# Fitting a helical minibinder to the strands of YabP

A binder for this site on the bacterial sporulation protein YabP had to cover a mixed surface. Its strands placed oily side chains beside charged ones and backbone groups able to form hydrogen bonds. Burying the oily parts can favor association, but stripping water from a polar group is costly unless a partner replaces it.

Target sequence: MAEEKKKGRHTLNMEERERVRIGGVMEVLSFDEDGIMMETTCGLLLLKGAGMHIGKLDLEAGDVVVDGSIDSMTYSDGTLAEKHSILGRLFR

Starting binder: MSEIEKIKSKIFKEKLEKLQKILGELKERVASGDKSLTMKTLSEIVLEMFSIAFEMRRVVVNEEQRKIVREYAKKVLSLQRIAKKKVRENQ

Backbone model:
């Protein structure tokens, strides 16, 4: 069967600020103690919080589940310069 | 060093060795064009590497160990990117 060209629809569902189910994820760009950065079909998504980790990953479907204490979720349009600036800040 | 810190450092070293092994095995499978590597198995391997890296972070007791976790997180992400492309090309 021919592989579907689209990455799927981006969705974000958060439960109790402790679990975020994210669809339309194209790539996990970084993770550390302060945040997880993902490229989605709707731009770059930075999740910030405490004790966060990736609990589920499906690279084919583009699904990611993040568990932890969620403080913020921030989108940007994902220019190459913004990717490098954000990644540099997270990995200083 | 306290007894708790010694236990944490032992756990850190054990997890690092496991992460290094999985990373090396995935590198070899990607380089050799292993056709048994599917998107499903790649997802499972990458999730395991993420999980180990997060476990290492929980038991860090010094800045050197923290730096190591950051370095390996970058290695895991880089390999995931390369491997994903290779698996897609093989399908």
């Amino acid at each position: 069967m021919a592989e579907e060209k689209k990455k799927g629809r981006h969705t974000l569902n958060m439960e109790e600020r402790e679990r975020v189910r994210i669809g339309g994820v194209m790539e996990v760009l970084s993770f550390d103690e302060d945040g997880i950065m993902m490229e989605t079909t709707c731009g770059l998504l930075l999740l910030k919080g405490a004790g966060m980790h990736i609990g589920k990953l499906d690279l084919e479907a583009g699904d990611v589940v993040v568990d932890g204490s969620i403080d913020s979720m921030t989108y940007s349009d994902g220019t190459l310069a913004e990717k490098h600036s954000i990644l540099g800040r997270l990995f200083r | 060093m306290s007894e708790i810190e010694k236990i944490k450092s032992k756990i850190f070293k054990e997890k690092l060795e496991k992460l290094q092994k999985i990373l090396g095995e995935l590198k070899e499978r990607v380089a050799s064009g292993d056709k048994s590597l599917t998107m499903k198995t790649l997802s499972e391997i990458v999730l395991e590497m993420f999980s180990i890296a997060f476990e290492m972070r929980r038991v860090v007791v010094n800045e050197e160990q923290r730096k190591i976790v950051r370095e390996y997180a970058k290695k895991v992400l880089s390999l995931q990117r390369i491997a994903k492309k290779k698996v897609r090309e093989n399908q």

The 91-residue binder faced YabP with its second and third helices. Every structure and binding effect here was a computational judgment of a modelled interface, and none was measured. Each design was compared with the parent sequence, meaning the best one so far. Residues belong to the binder unless assigned to the target.

## Design 1: R58->I and A73->L

R58 on helix 2 grazed target H53, and A73 on helix 3 lay against target F31. Modelling the pair suggested much poorer binding. No reliable pose emerged. Leucine may have crowded the target's ring, though the lost arginine could also have mattered.

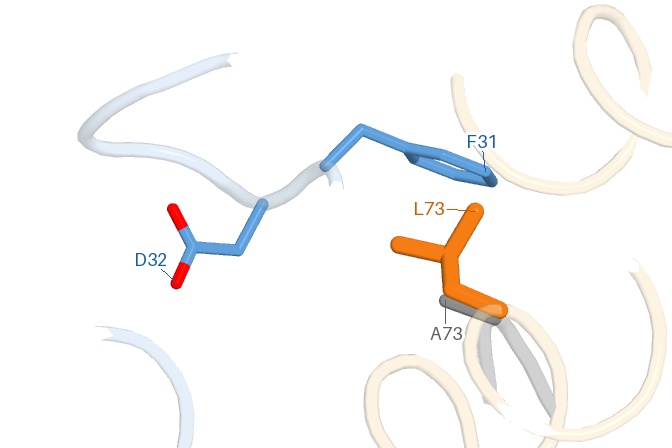
A73->L overlaid on the parent pose near target F31 and D32, with the old side chain gray, the new one orange and target residues blue. Each close-up shows one of several predicted models, with close polar atoms joined by dashes; a bond that most other predictions lack is treated as absent in the text.

## Design 2: K74->I and R81->I

On helix 3, K74 touched target F91 and R81 formed a salt bridge with target E27. These edits were predicted to be a major setback. The model could not place the binder confidently. Isoleucine cannot pair with a carboxylate, so the missing bridge was a plausible, unisolated cause.

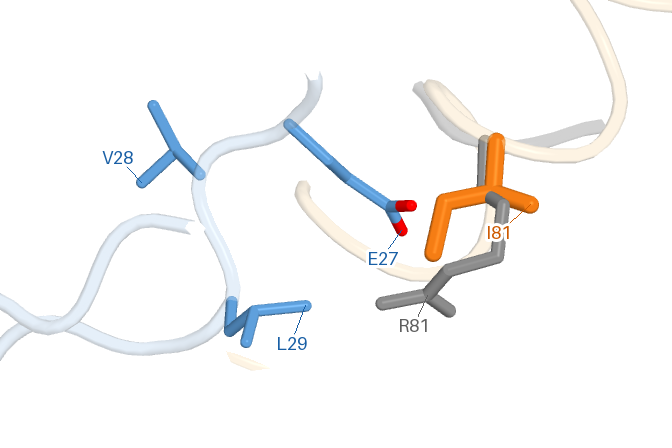
R81->I overlaid on the parent pose near target E27, V28 and L29.

## Design 3: A53->K and Q91->E

A53 on helix 2 rested on target F31, while the terminal Q91 had no steady contact. With both edits, engagement was expected to be severely impaired. The pose became uncertain. A long, charged lysine beside the target's ring seemed the likelier culprit.

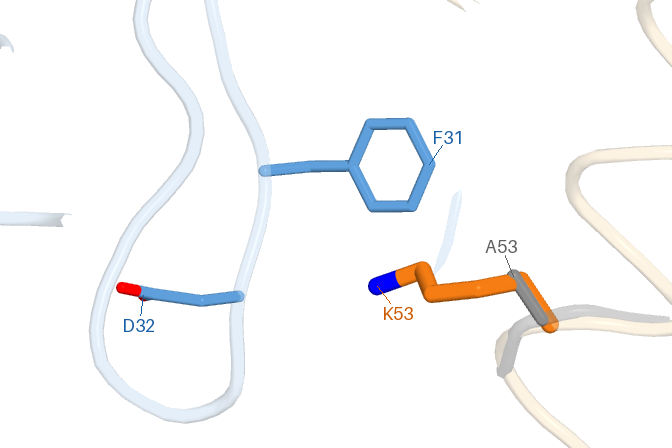
A53->K overlaid on the parent pose near target F31 and D32.

## Design 4: M39->K and V46->W

On helix 2, M39 covered target L59 and E60, and V46 met target L57. The predicted outcome was a large loss of affinity. No dependable complex formed. Either a charge against leucine or a bulky indole in valine's space could have been responsible.

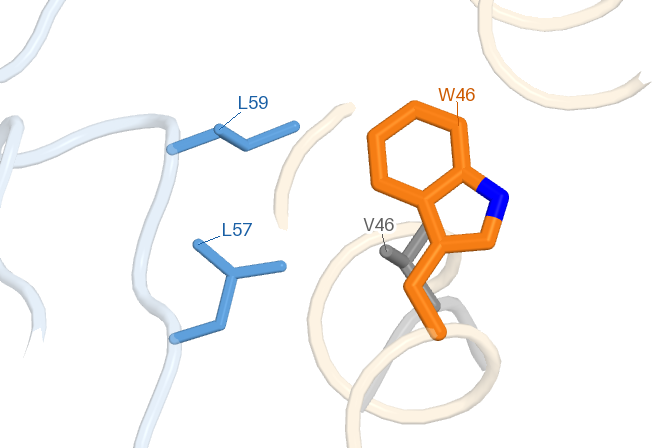
V46->W beside target L57 and L59.

## Design 5: K8->R

K8 on helix 1 had no lasting contact with the target. In predicted binding, this design was probably indistinguishable from the parent sequence. Arginine kept the charge and likewise found no partner. The edit was not retained.

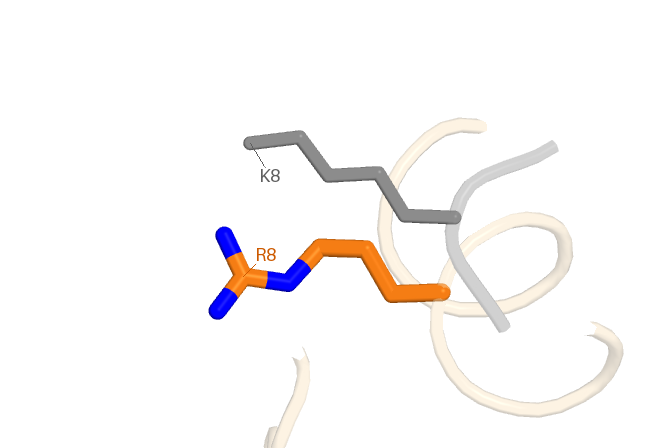
K8->R, with no target residue close enough to draw.

## Design 6: F50->A

F50, midway along helix 2, nestled among target V28, F31, I54 and L57. The calculation suggested far weaker binding with alanine. No convincing pose remained. This lone edit implicated position 50 directly: a methyl group probably left too much of the hydrophobic patch uncovered.

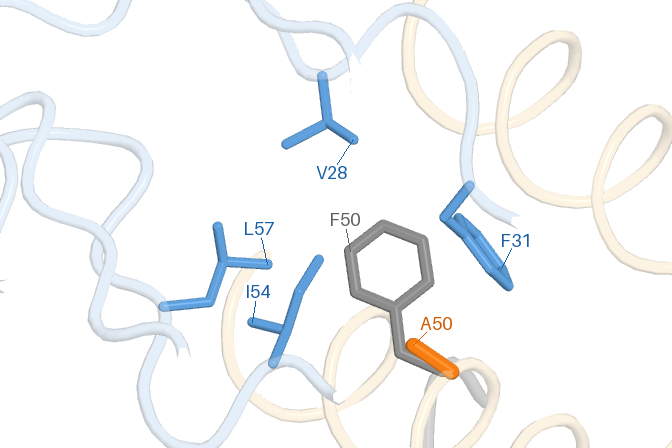
F50->A overlaid on the parent pose among target V28, F31, I54 and L57.

## Design 7: F50->E

The same phenylalanine, surrounded by the target's nonpolar side chains, became glutamate. The model rated this a severe setback, and its placement of the binder was unreliable. Glutamate reached farther than alanine, but burying an unpaired carboxylate was presumably too costly.

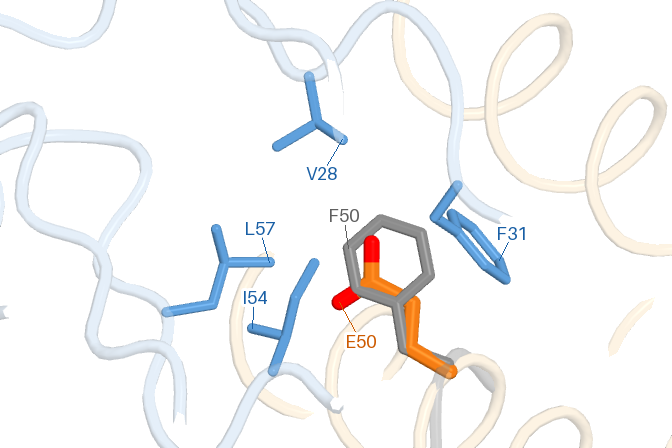
F50->E overlaid on the parent pose among target V28, F31, I54 and L57.

## Design 8: L47->I

L47 on helix 2 lay along the target strand from I54 through G55 and K56 to L57. With isoleucine, modelled engagement was greatly impaired, and no trustworthy pose resulted. Because the two residues are isomers, shape probably mattered: isoleucine branches closer to the backbone and may have fitted the strand poorly.

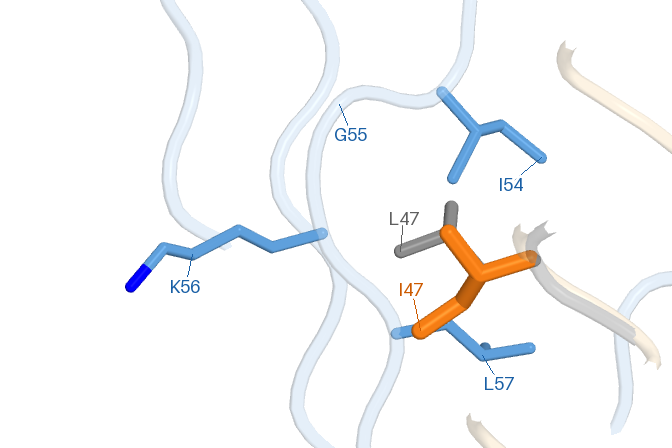
L47->I overlaid on the parent pose along target I54, G55, K56 and L57.

## Design 9: R58->Q, R66->E, Q80->R and K84->L

R58 brushed target H53, R66 had no steady partner, and Q80 touched target L59. K84 hydrogen-bonded to the backbone of target M26 but sat near the like-charged target K7. Affinity was predicted to fall sharply. Without a credible pose, the causes could not be separated, although arginine at 80 may have suited the target's leucine poorly.

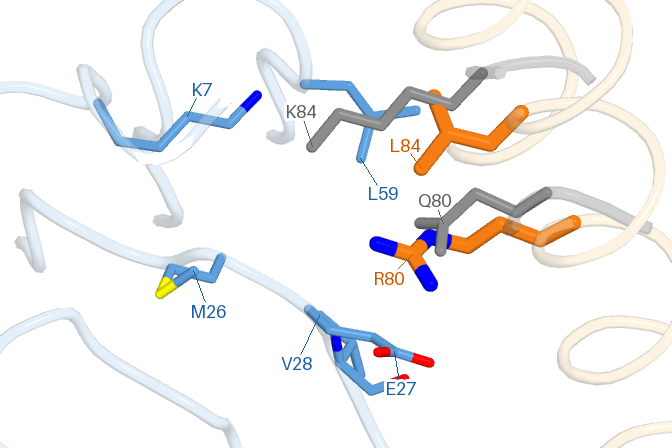
Q80->R and K84->L near target K7, M26, E27, V28 and L59.

## Design 10: F50->N and L77->F

F50 and the helix 3 residue L77 both contacted target V28 and F31, among other neighbors. This design was flagged as probably much looser than the parent sequence. Its docking was unresolved. Polar asparagine fitted the pattern of earlier losses at 50, but a larger ring at 77 could have contributed.

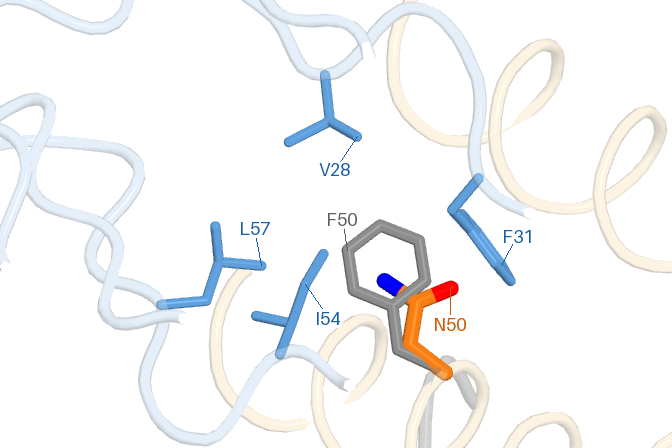
F50->N overlaid on the parent pose among target V28, F31, I54 and L57.

## Design 11: I4->E and S51->T

Neither I4 on helix 1 nor S51 on helix 2 contacted the target consistently. Modelling suggested much better binding, and this design became the parent sequence. E4 remained without a partner, while T51 just reached target I54. Threonine's extra methyl may have helped, but so light a contact did not explain so large a gain, and neither edit was tested alone.

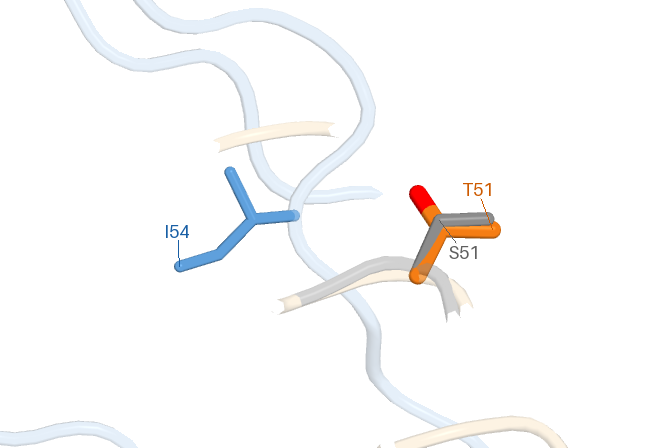
S51->T beside target I54.

## Design 12: Q80->T

Q80 on helix 3 leaned against target L59. Threonine was predicted to be an improvement and was carried forward. T80 touched the same leucine, so the contacts offered little explanation. A compact side chain with a methyl group may have suited that nonpolar neighbor better than a long amide.

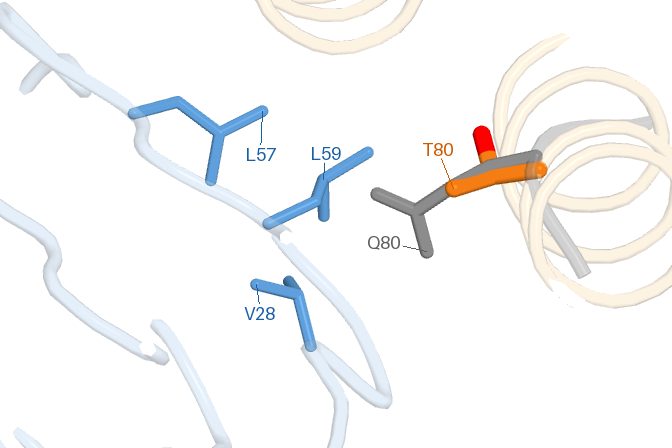
Q80->T near target V28, L57 and L59.

## Design 13: K8->R and I22->V

K8 and I22, both on helix 1, lacked steady target contacts. With these edits, engagement was expected to be preserved. Neither conservative replacement gained a contact, which probably explained the indifference, and the parent sequence stood.

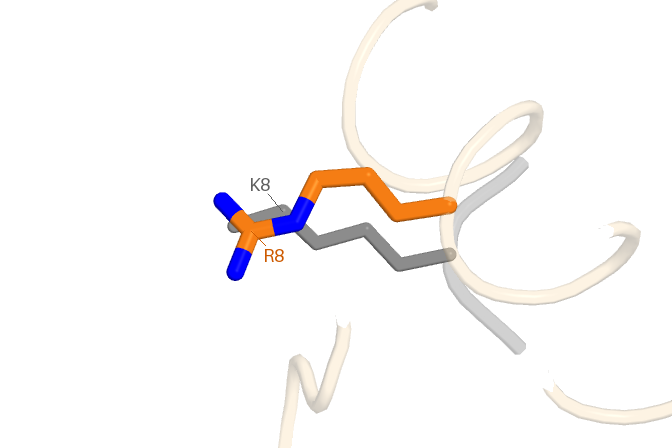
K8->R, with no target residue within drawing range.

## Design 14: L42->N, F54->Y, R58->K and R81->Y

L42 met target L59, and F54 spanned target F31 to E33 and M52 to I54. R58 skimmed target E33, while R81 paired with target E27. The computed outcome was a large loss of affinity, with no settled pose. Removing the salt bridge again accompanied a loss, but new polar groups at 42 and 54 were also suspects.

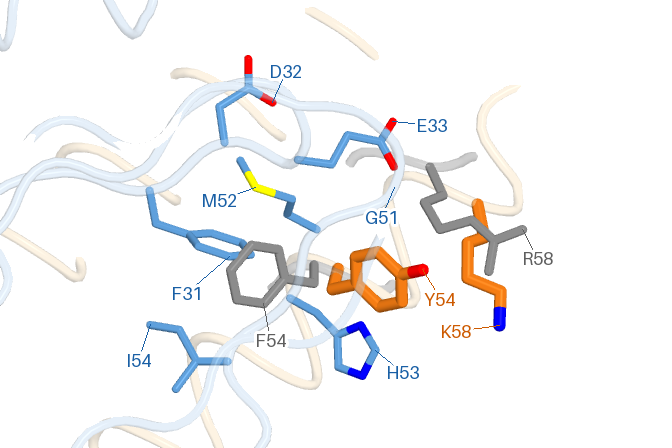
F54->Y and R58->K near target F31, E33, H53 and I54.

## Design 15: A53->G

A53 presented its methyl group to target F31. Predicted binding with glycine was about the same as for the parent sequence, which stayed in place. G53 made only glancing contact with the ring. Together with design 3, this hinted that smallness mattered more here than the methyl itself.

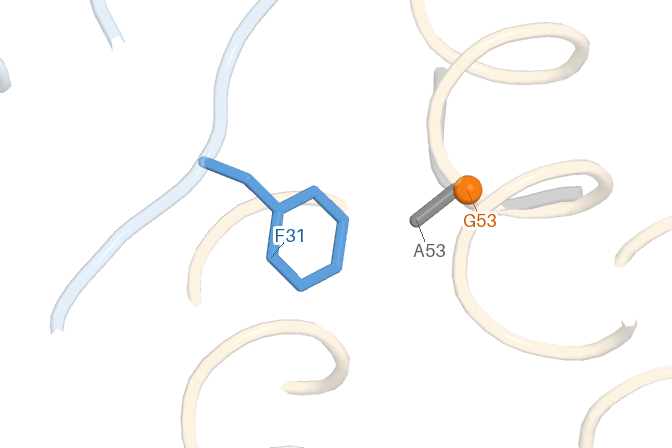
A53->G beside target F31.

## Design 16: L42->T, F50->I, F54->D and L77->Q

L42 touched target L59, F50 covered the hydrophobic patch, and F54 bridged the strands carrying target F31 and I54. L77 met target V28, S30 and F31. Modelling suggested essentially unchanged binding, and the edits were not kept.

T42 still met target L59, and I50 held target F31 and I54. D54 only brushed target F31, H53 and I54, while Q77 hydrogen-bonded to target E27 and touched target L29. Isoleucine apparently supplied enough nonpolar bulk at 50, and the new hydrogen bond may have offset lost packing. In this combination, neither phenylalanine was indispensable.

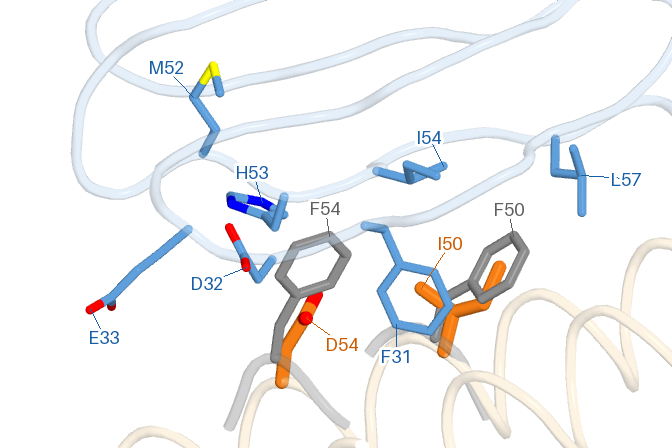
F54->D and F50->I near target F31, H53, I54 and L57.

## Design 17: R57->Q, K75->I, K84->M and K86->M

R57 on helix 2 lightly touched target D32, and K84 hydrogen-bonded to the backbone of target M26. K75 and K86 had no stable partners. The set was a predicted improvement and became the parent sequence.

Q57 hydrogen-bonded to the backbone of target F31 and lay against target F31 and D32. M84 settled onto target V25, M26 and L59, while I75 and M86 made no steady contact. Elsewhere, L77 gained target L29, A83 target L59, and V87 target E60. The backbone bond and nonpolar packing were plausible contributors, but neither was isolated. Leucine at 84 had accompanied a loss in design 9, so hydrophobicity there was no guarantee.

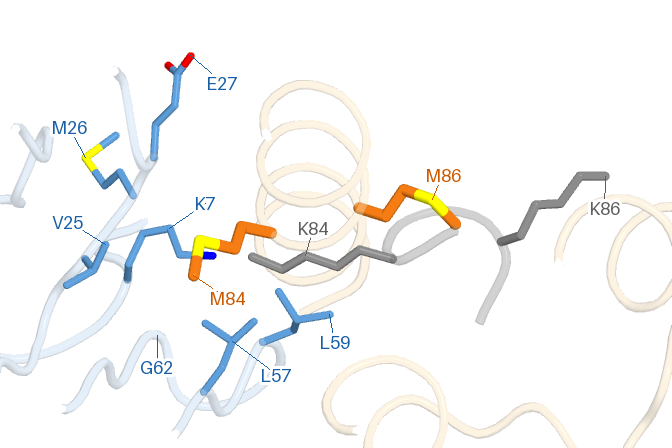
K84->M and K86->M, with the old binder overlaid on the new pose, near target V25, M26 and L59.

## Design 18: L47->K, F54->Y, T80->K and Q91->P

L47 followed target I54 to L57, and F54 contacted target F31, D32, I36 and M52 to I54. T80 grazed target V28 and L59, and Q91 had no regular partner. Engagement was predicted to be badly impaired, and no confident placement was found. Lysines beside nonpolar target residues seemed likely liabilities, particularly at the sensitive position 47. Tyrosine's role remained unresolved.

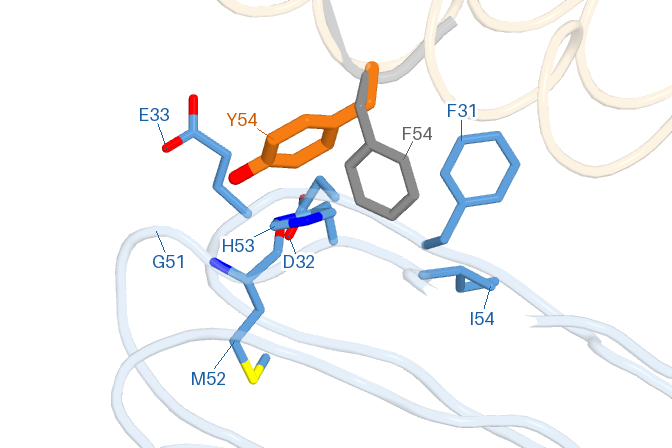
F54->Y overlaid on the parent pose near target F31, M52, H53 and I54.

## Design 19: F54->W

F54 again began between the target strands bearing F31 and I54. The predicted outcome with tryptophan was a loss of affinity, and the edit was dropped. W54 touched only target E33 and H53. L77 gained target S30, but M39 lost target L59 and Q57 lost its packing on target F31. The larger ring probably did not fit and shifted the binder, a problem the smaller aspartate would have avoided.

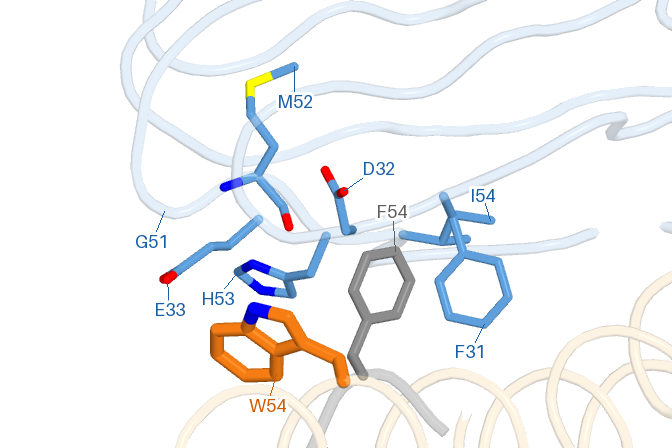
F54->W near target F31, E33, H53 and I54.

## The resulting binder

Design 17 was the best overall, with a confident modelled interface and far better predicted binding than the start. It carried I4->E, S51->T, R57->Q, K75->I, Q80->T, K84->M and K86->M.

Final sequence: MSEEEKIKSKIFKEKLEKLQKILGELKERVASGDKSLTMKTLSEIVLEMFTIAFEMQRVVVNEEQRKIVREYAKIVLSLTRIAMKMVRENQ

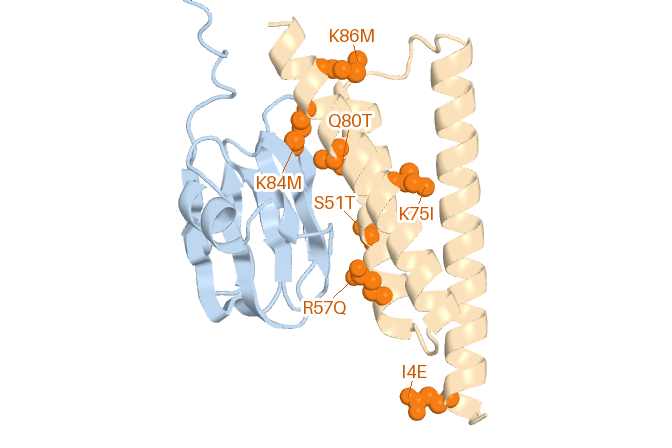
The final complex, with the target pale blue, the binder pale orange and side chains that differed from the start as orange spheres.

## What YabP asked of a binder

The predictions favored a well-fitted nonpolar center. Position 50 needed hydrophobic bulk against target F31 and I54, from phenylalanine or, in one combination, isoleucine. Position 47 preferred leucine along target I54 to L57. Phenylalanine suited 54 better than tryptophan, although aspartate was tolerated alongside other edits. Small residues at 53 and 73 appeared to leave room for target F31.

Around this center, the best model covered target L59 with M39, L42, V46, A83 and M84, and set L77 against target V28, L29 and F31. Threonine was favored over glutamine at 80. Polar groups had specific partners: S43, Q57 and R88 bonded to the backbone of target L59, F31 and M26, respectively, while R58 and R81 paired with target E33 and E27.

The predictions argued most directly against alanine or glutamate at 50, isoleucine at 47 and tryptophan at 54. Combined edits gave more tentative warnings against enlarging 46, 53 or 73, placing positive charges at 39, 47 or 80, and replacing R58 or R81.